The antibody Fv in this run covers a patch of β-strands and a neighbouring helix on small ribosomal subunit protein bS6 from Dehalococcoidia, a surface where charged side chains lie among hydrophobic ones. Every structure and outcome here comes from a structural model, so the effects are plausible predictions that no experiment has checked.

Target sequence: MAVESVEGLKRTKKTKDKETKAKEDNKQRDFEMVLIIDPEAEGEKFNTILDNVNKLISGLGGEVSGVEQWGKRKLAYPIKGLTEGNYVLTRLKMEPSMNKELEVKLKISEDVIRHLLIKLTD

Starting Fv: VH: EVQLVESGGGLVQPGGSLRLSCAASGFTFSTSTMNWVRQAPGKGLEWVSYILSSIKFLYYADSVKGRFTISRDNAKNSLYLQMNSLRAEDTAVYYCARRNSGGPGSGSQNYVDYWGQGTLVTVSS VL: DIVMTQSPLSLPVTPGEPASISCRSSQSLLDAFGKNRLDWYLQKPGQSPQLLIYLASNRFSGVPDRFSGSGSGTDFTLKISRVEAEDVGVYYCMQNYGDPTFGQGTRLEIK

The two are predicted to dock like this:
Amino acid sequence: MAVESVEGLKRTKKTKDKETKAKEDNKQRDFEMVLIIDPEAEGEKFNTILDNVNKLISGLGGEVSGVEQWGKRKLAYPIKGLTEGNYVLTRLKMEPSMNKELEVKLKISEDVIRHLLIKLTD
Amino acid sequence: EVQLVESGGGLVQPGGSLRLSCAASGFTFSTSTMNWVRQAPGKGLEWVSYILSSIKFLYYADSVKGRFTISRDNAKNSLYLQMNSLRAEDTAVYYCARRNSGGPGSGSQNYVDYWGQGTLVTVSS
Amino acid sequence: DIVMTQSPLSLPVTPGEPASISCRSSQSLLDAFGKNRLDWYLQKPGQSPQLLIYLASNRFSGVPDRFSGSGSGTDFTLKISRVEAEDVGVYYCMQNYGDPTFGQGTRLEIK
Repeated sequence: MAVESVEGLKRTKKTKDKETKAKEDNKQRDFEMVLIIDPEAEGEKFNTILDNVNKLISGLGGEVSGVEQWGKRKLAYPIKGLTEGNYVLTRLKMEPSMNKELEVKLKISEDVIRHLLIKLTD
Repeated sequence: EVQLVESGGGLVQPGGSLRLSCAASGFTFSTSTMNWVRQAPGKGLEWVSYILSSIKFLYYADSVKGRFTISRDNAKNSLYLQMNSLRAEDTAVYYCARRNSGGPGSGSQNYVDYWGQGTLVTVSS
Repeated sequence: DIVMTQSPLSLPVTPGEPASISCRSSQSLLDAFGKNRLDWYLQKPGQSPQLLIYLASNRFSGVPDRFSGSGSGTDFTLKISRVEAEDVGVYYCMQNYGDPTFGQGTRLEIK
């Protein structure tokens, strides 16, 4: 069965409110990030894509604390002509002030077809 | 030491409701994917549901979809399963289990490593 | 759903002898990381399941060396080099490539 909360791939008003609040807090916070990666990427190519994402996070002062593979799954709707993708969950700590730069860099990636960054409840 | 302790099982009539709890300790609950797995008497294991840290990603087996609701309270290190419209086929020992999130890096090494002792749910007239 | 098929379903063994349990999946369990997402569990009588082998071939912490896992793609094997009395129980394979599913279980008994 597909992920029930696909609607959660979009940012909510509460997520935007948390980003505004984060301008006042320079401490690292916990995040979960869902990455949907090119379904044709596998083996060393796939590992390189994830290494690049991890390096990007580290370069912004963040720290990856966990990575989970969820496998190739059908998308709720086509993205860039693709009907499926490789789902990866990345857990990380990062200063909220760096969120926008991370999201901009992920949006221009040709190998990451979608991402969703969610601040974990404190 | 990782500990998972289930509670809330018992005898309930068909159509009834029951809420299971799992108290977690010995690890960072708030960043762990948590699972419910059940085992009918004398039968094998069946994955029931899982929930990620963000609570926006949930899974339910088809056999319970629409009747069961998984939830978590990270402040209380607790996992829950609300079971409604119970049927005789829901009779089972229900286990709480933790998924190890794997380490940082390029490889995924996540797997379910620790289980609670289970709590028995009996659905019978 | 990915169907997991174990054989044999019942396995009587004389203590000190080897045992082998097969697990076959309805599709490849090789993920994009190059890992086979197949785990093995033991459920001893009256106990909850405990992890033995993760990702096809890795022994979990505290698991004796007599347990080993092998296989790739759709065919996997759990081997016990010398069965001991404490190994009695039901062995399950589980795939974690998609939404998790278990094999039927293999009941290991001492003859």

Numbering runs sequentially along each chain. At the start, heavy-chain CDR-H1 and CDR-H2 hydrogen-bond to the target's Glu32, Glu68 and Arg91, and CDR-H2 also covers its Val34, Trp70 and Leu89. CDR-H3 follows the strand from Val64 to Gln69, while the light chain reaches the helix at Phe46 and forms a salt bridge with Arg73. Each variant is built on, and compared with, the best design so far, the incumbent.

## Variant 1

Heavy-chain Thr31→Gln and Ser101→Asp together are predicted to diminish binding. In the incumbent, the backbone of Thr31 hydrogen-bonds to the target's Arg91, and Ser101 rests against its Glu68. The variant cannot be placed reliably, so its contacts are unknown. An aspartate beside Glu68 would bring two negative charges together, a plausible cost, but this pair cannot show which substitution is responsible.

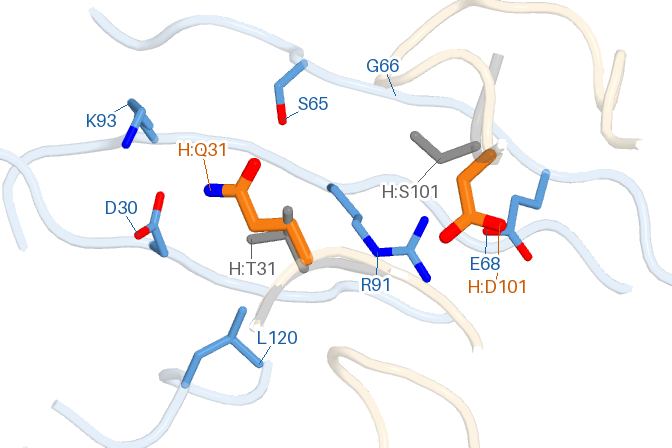
Heavy-chain Ser101→Asp and Thr31→Gln, laid onto the earlier pose near the target's Ser65, Glu68 and Arg91, with old side chains gray, new ones orange and target residues blue. Dashes in these pictures mark polar contacts in a single prediction; the discussion ignores those that don't recur across predictions.

## Variant 2

Combining heavy-chain Leu52→Met with light-chain Asp99→Ser is also predicted to diminish binding. Leu52 lies against the target's Trp70 and Leu89, and Asp99 pairs with its Arg73. Methionine stays hydrophobic but is more flexible, and serine cannot form a salt bridge. Either could matter, and the model offers no dependable pose to decide between them. The starting design stays.

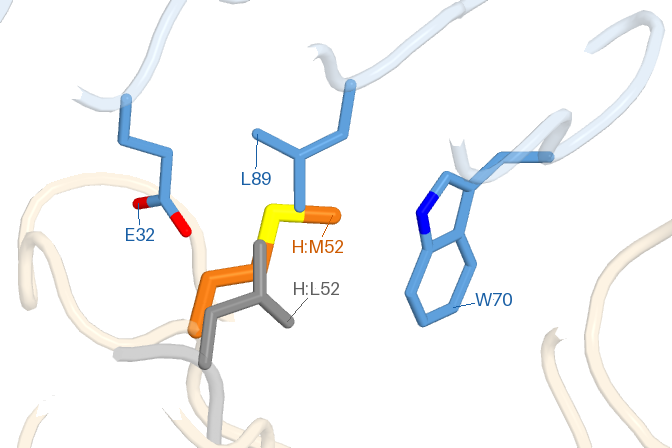
Heavy-chain Leu52→Met beside the target's Glu32, Trp70 and Leu89.

## Variant 3

With heavy-chain Ser53→Arg and Gly102→Ala, predicted binding diminishes. Ser53 hydrogen-bonds to the target's Glu32 and Arg91, while Gly102 only brushes the stretch from Ser65 to Val67. Arginine might seem a natural partner for Glu32, but it would bring bulk and a positive charge close to Arg91, and even alanine may restrict a loop that bends at glycine. These remain guesses, since the variant's placement is uncertain.

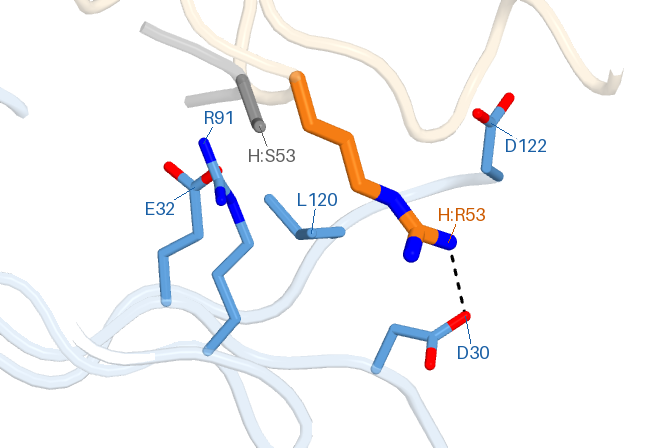
Heavy-chain Ser53→Arg among the target's Asp30, Glu32, Arg91 and Leu120.

## Variant 4

Heavy-chain Ser54→Leu, paired with heavy-chain Ser101→Trp, is predicted to diminish binding. Ser54 hydrogen-bonds to the target's Glu32 through both backbone and side chain, and touches its Ile118. Leucine gives up that hydroxyl, and tryptophan puts a large ring where a small residue meets the target's Glu68. No clear binding mode emerges. Both serines may suit these polar surroundings, though neither is tested alone.

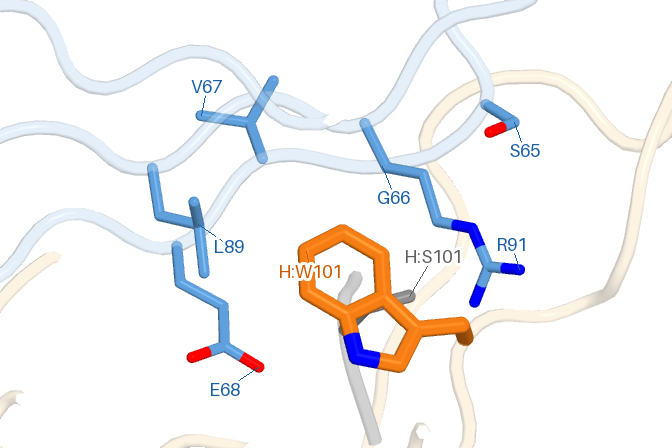
Heavy-chain Ser101→Trp near the target's Gly66, Val67, Glu68 and Arg91.

## Variant 5

The heavy-chain pair Thr33→Ser and Asn110→Tyr diminishes binding in the prediction. Thr33 hydrogen-bonds to the target's Glu68 and Arg91, and Asn110 sits against the same glutamate. Serine keeps the hydroxyl but lacks the methyl group that may hold it in position, and tyrosine may crowd the strand. The model does not settle on a pose, and the starting design remains the incumbent.

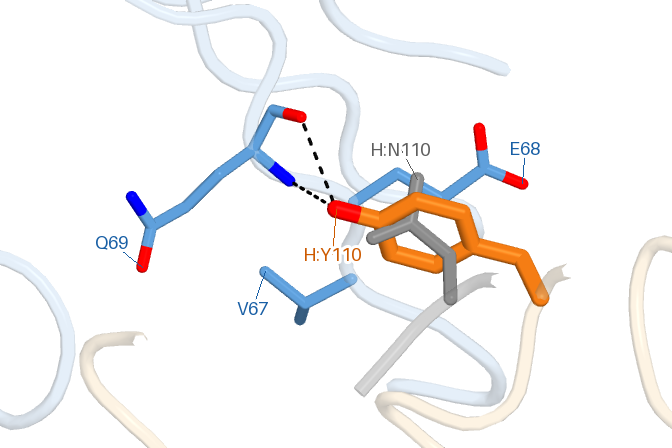
Heavy-chain Asn110→Tyr alongside the target's Val67, Glu68 and Gln69.

## Variant 6

Heavy-chain Leu52→Phe and light-chain Phe33→Leu together are predicted to boost binding. Phe52 keeps the leucine's contacts with the target's Trp70 and Leu89 and extends to Glu32 and Val34, suggesting that a flat ring covers this mostly hydrophobic patch more fully. Light-chain Leu33 holds on to the target's Phe46 and picks up Asn47, but no longer rests on Leu50, Val67 or Gln69.

Elsewhere, heavy-chain Phe57 reaches the target's Leu116, and heavy-chain Asn110 gains a hydrogen bond to the backbone of its Gln69. The credit cannot be divided, and both substitutions pass into the new incumbent.

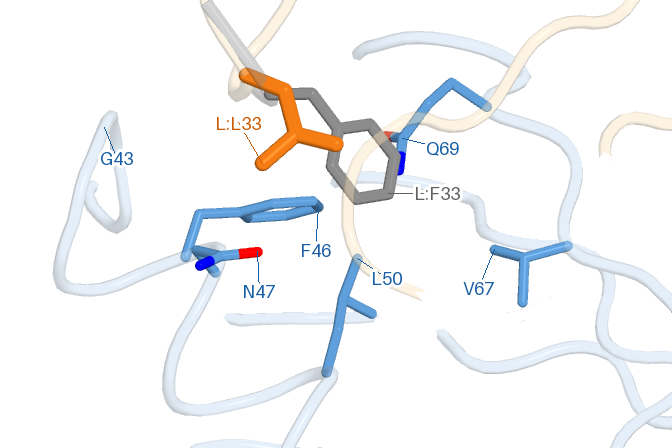
Light-chain Phe33→Leu near the target's Phe46, Asn47, Leu50 and Val67.

## Variant 7

Heavy-chain Phe52→Arg with heavy-chain Gly105→Leu is predicted to diminish binding. Arg52 forms salt bridges with the target's Glu32 and Glu68 and still meets Leu89, but it gives up Val34 and Trp70 and sits close to the positive Arg91. Leu105 merely grazes the target's Val67, much as the glycine does.

The pose shifts. Heavy-chain Phe57 and Gly102 find new contacts, but heavy-chain Thr31 and Thr33 lose their hydrogen bonds to Arg91, and heavy-chain Ser53 loses its backbone bond to Glu32. The salt bridges apparently do not repay the disturbance, although Leu105 may contribute to it. The incumbent keeps Phe52.

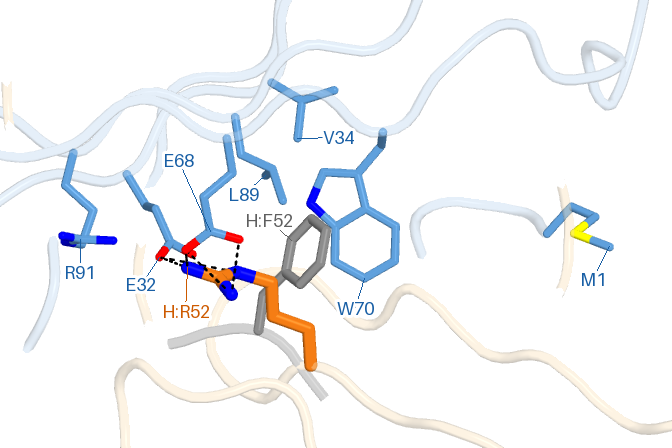
Heavy-chain Phe52→Arg amid the target's Glu32, Val34, Glu68, Trp70 and Arg91.

## Variant 8

On its own, heavy-chain Ser30→Ala is predicted to leave binding essentially unchanged. Both residues make only glancing contact with the target's Leu120, so the hydroxyl seems to do little at this rim position. The incumbent retains serine.

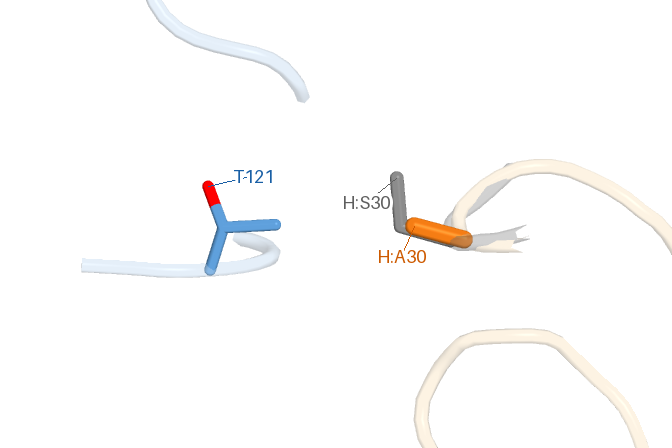
Heavy-chain Ser30→Ala near the target's Thr121.

## Variant 9

The single substitution light-chain Arg37→His is predicted to diminish binding sharply. Arg37 only skims the target's Gln69 in the incumbent, yet with histidine the complex is no longer modelled with confidence. So light a contact does not explain so large a loss. Arginine may support the neighbouring loops or offer useful charge near the acidic part of the target. It stays in place.

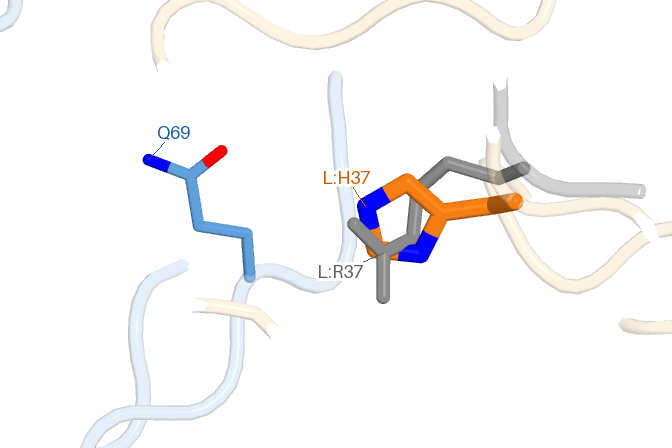
Light-chain Arg37→His next to the target's Gln69.

## Variant 10

Predicted binding diminishes greatly with heavy-chain Asn110→His and light-chain Ala32→Val. Asn110 lies on the target's Glu68 and hydrogen-bonds to the backbone of Gln69. Ala32 makes a backbone-to-backbone hydrogen bond with the target's Gly43 and touches Phe46. Both contacts require a close approach, which a ring or a branched side chain could obstruct. There is no trustworthy pose to confirm this, and neither substitution is kept.

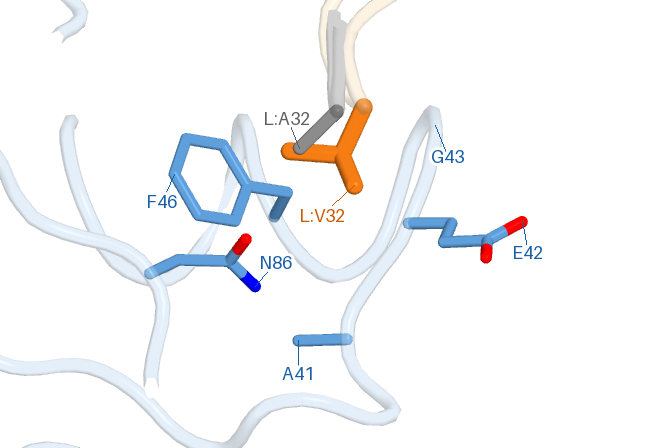
Light-chain Ala32→Val, laid onto the earlier pose, near the target's Glu42, Gly43 and Phe46.

## Variant 11

Heavy-chain Tyr50→Trp plus light-chain Tyr97→Phe is predicted to diminish binding. Trp50 keeps the tyrosine's contact with the target's Trp70 and adds Arg73, while Phe97 stays loosely beside Trp70, Gly71 and Lys72. Light-chain Leu33 gains the target's Leu50, but heavy-chain Phe52 and Ser53 both lose contacts with its Glu32, and Ser53 also leaves Leu120. The larger ring may nudge CDR-H2 away, though the missing hydroxyl at light-chain 97 could matter too. Both tyrosines remain.

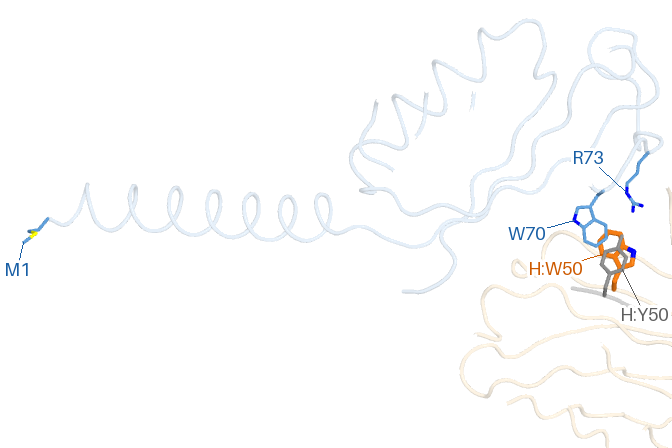
Heavy-chain Tyr50→Trp with the target's Met1, Trp70 and Arg73.

## Variant 12

Heavy-chain Thr31→Gln, this time alone, is predicted to boost binding. Gln31 preserves the backbone hydrogen bond to the target's Arg91, lies along that arginine, and adds a hydrogen bond to Ser65, which the shorter threonine presumably cannot reach. Farther off, heavy-chain Pro104 gains a backbone hydrogen bond to the target's Asn54, and light-chain Tyr97 engages its Gly71 and the backbone of Lys72.

This variant becomes the incumbent. It also points to Asp101 as the likelier problem in variant 1, although the background has changed since then.

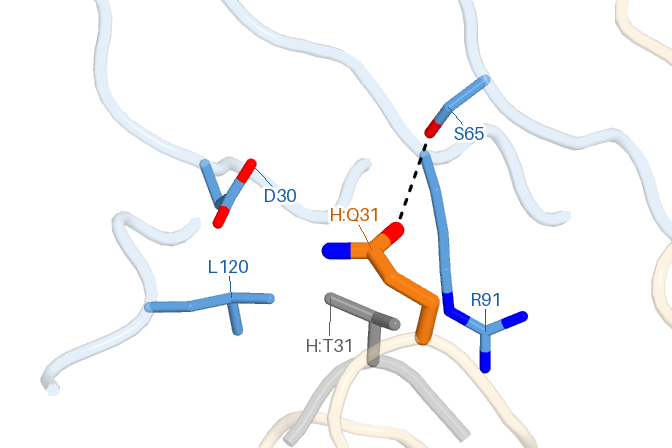
Heavy-chain Thr31→Gln near the target's Asp30, Ser65, Arg91 and Leu120.

## Variant 13

Heavy-chain Thr33→Asp is predicted to diminish binding severely. Thr33 hydrogen-bonds to the target's Glu68 and Arg91 and rests against Trp70. Its hydroxyl can both donate and accept hydrogen bonds, whereas a carboxylate only accepts. Aspartate might suit Arg91 but would probably repel Glu68. The variant has no well-defined position on the target, and threonine is retained.

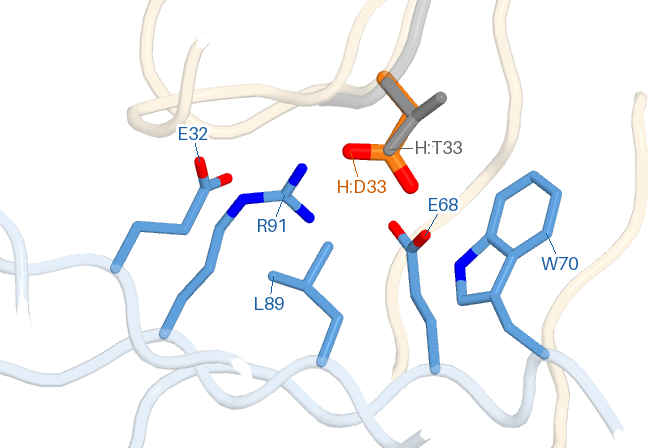
Heavy-chain Thr33→Asp, laid onto the earlier pose, among the target's Glu32, Glu68, Trp70 and Arg91.

## Variant 14

Together, heavy-chain Gly107→Pro and light-chain Gly98→Ser are predicted to boost binding. Gly107 has no lasting contact with the target, whereas Pro107 nestles against its Leu50 and Val67 and makes a backbone hydrogen bond to Gln69. Proline may also stiffen this glycine-rich loop. Ser98, like the glycine before it, only brushes the target's Trp70 and Arg73.

Heavy-chain Ser101 gains contact with the target's Gly66. In exchange, heavy-chain Pro104 and Ser106 lose hydrogen bonds to its Asn54 and Asn47 respectively, and light-chain Leu33 loses a contact with Gln69. The contacts favor proline as the explanation, but it is not tested alone. Both substitutions are carried forward.

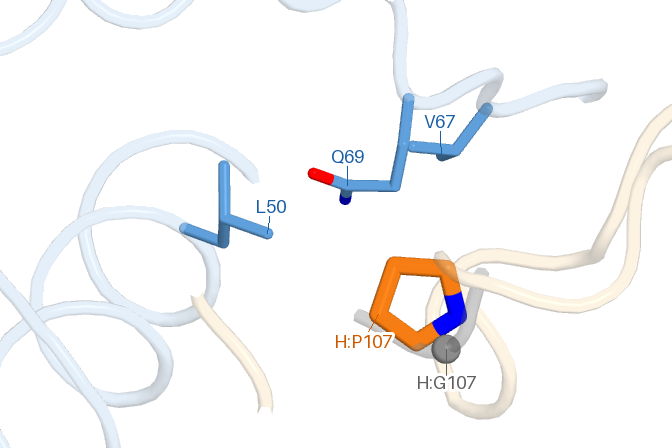
Heavy-chain Gly107→Pro beside the target's Leu50, Val67 and Gln69.

## Variant 15

With heavy-chain Thr33→Met and Gly102→Ile, binding is predicted to diminish steeply. Methionine cannot reproduce the threonine's hydrogen bonds to the target's Glu68 and Arg91. Gly102 now makes a backbone-to-backbone hydrogen bond with the target's Val67, which a bulky, branched isoleucine could disrupt. The model cannot place this variant convincingly, and either substitution could account for the loss.

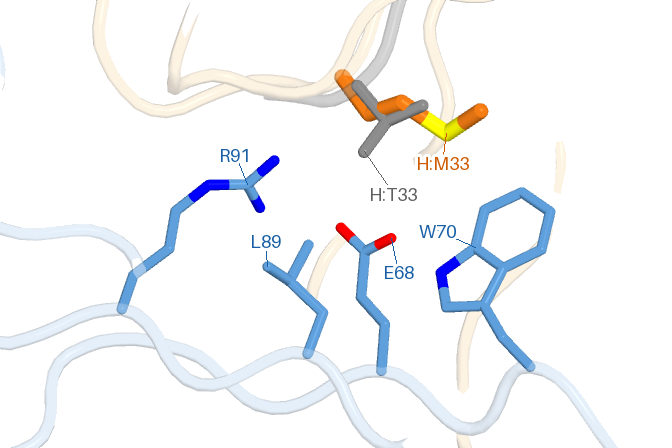
Heavy-chain Thr33→Met, laid onto the earlier pose, near the target's Glu68, Trp70, Leu89 and Arg91.

## The final design

The best design is variant 14, which carries heavy-chain Thr31→Gln, Leu52→Phe and Gly107→Pro with light-chain Phe33→Leu and Gly98→Ser. It is predicted to bind far better than the starting Fv, and its interface is modelled with confidence.

Final Fv: VH: EVQLVESGGGLVQPGGSLRLSCAASGFTFSQSTMNWVRQAPGKGLEWVSYIFSSIKFLYYADSVKGRFTISRDNAKNSLYLQMNSLRAEDTAVYYCARRNSGGPGSPSQNYVDYWGQGTLVTVSS VL: DIVMTQSPLSLPVTPGEPASISCRSSQSLLDALGKNRLDWYLQKPGQSPQLLIYLASNRFSGVPDRFSGSGSGTDFTLKISRVEAEDVGVYYCMQNYSDPTFGQGTRLEIK

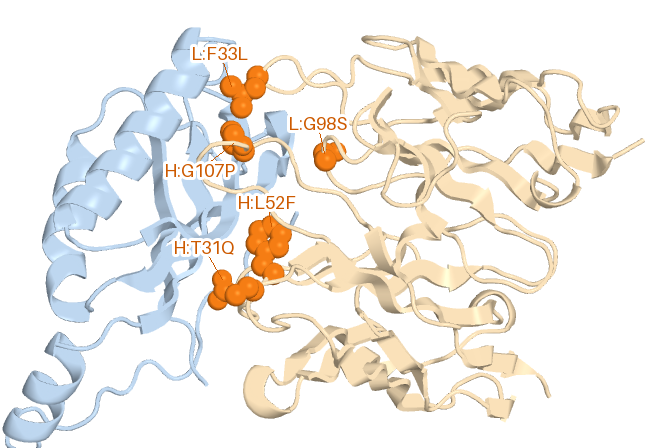
The whole final complex, with the target pale blue, the binder pale orange and the side chains that differ from the start as orange spheres.

## What this target wants

Around the target's Glu32, Glu68 and Arg91, the predictions favor neutral hydrogen-bonding residues: threonine at heavy-chain 33, serines at 53, 54 and 101, and a glutamine at 31 long enough to reach the target's Ser65. Opposite charges lie close together here, so a charged side chain that attracts one is liable to repel another. Every variant that adds a charge to this region fares worse, though only Asp33 is tested alone.

Hydrophobic rings are favored beside that polar cluster, with heavy-chain Phe52 on the target's Val34, Trp70 and Leu89, and heavy-chain Pro107 on its Leu50 and Val67. Each arrives with a light-chain partner, so the evidence supports the pairs. Heavy-chain Tyr50 and Phe57 complete the aromatic cover.

Where the binder meets the target's backbone, the predictions favor keeping heavy-chain Gly102 and Asn110 and light-chain Ala32, since all the paired substitutions that enlarge them do worse. They also favor retaining light-chain Asp99 opposite the target's Arg73, and light-chain Arg37, which matters more than its contacts suggest. The main things to avoid are new charge in the polar cluster, the loss of its hydroxyl partners, and added bulk where the backbones come close.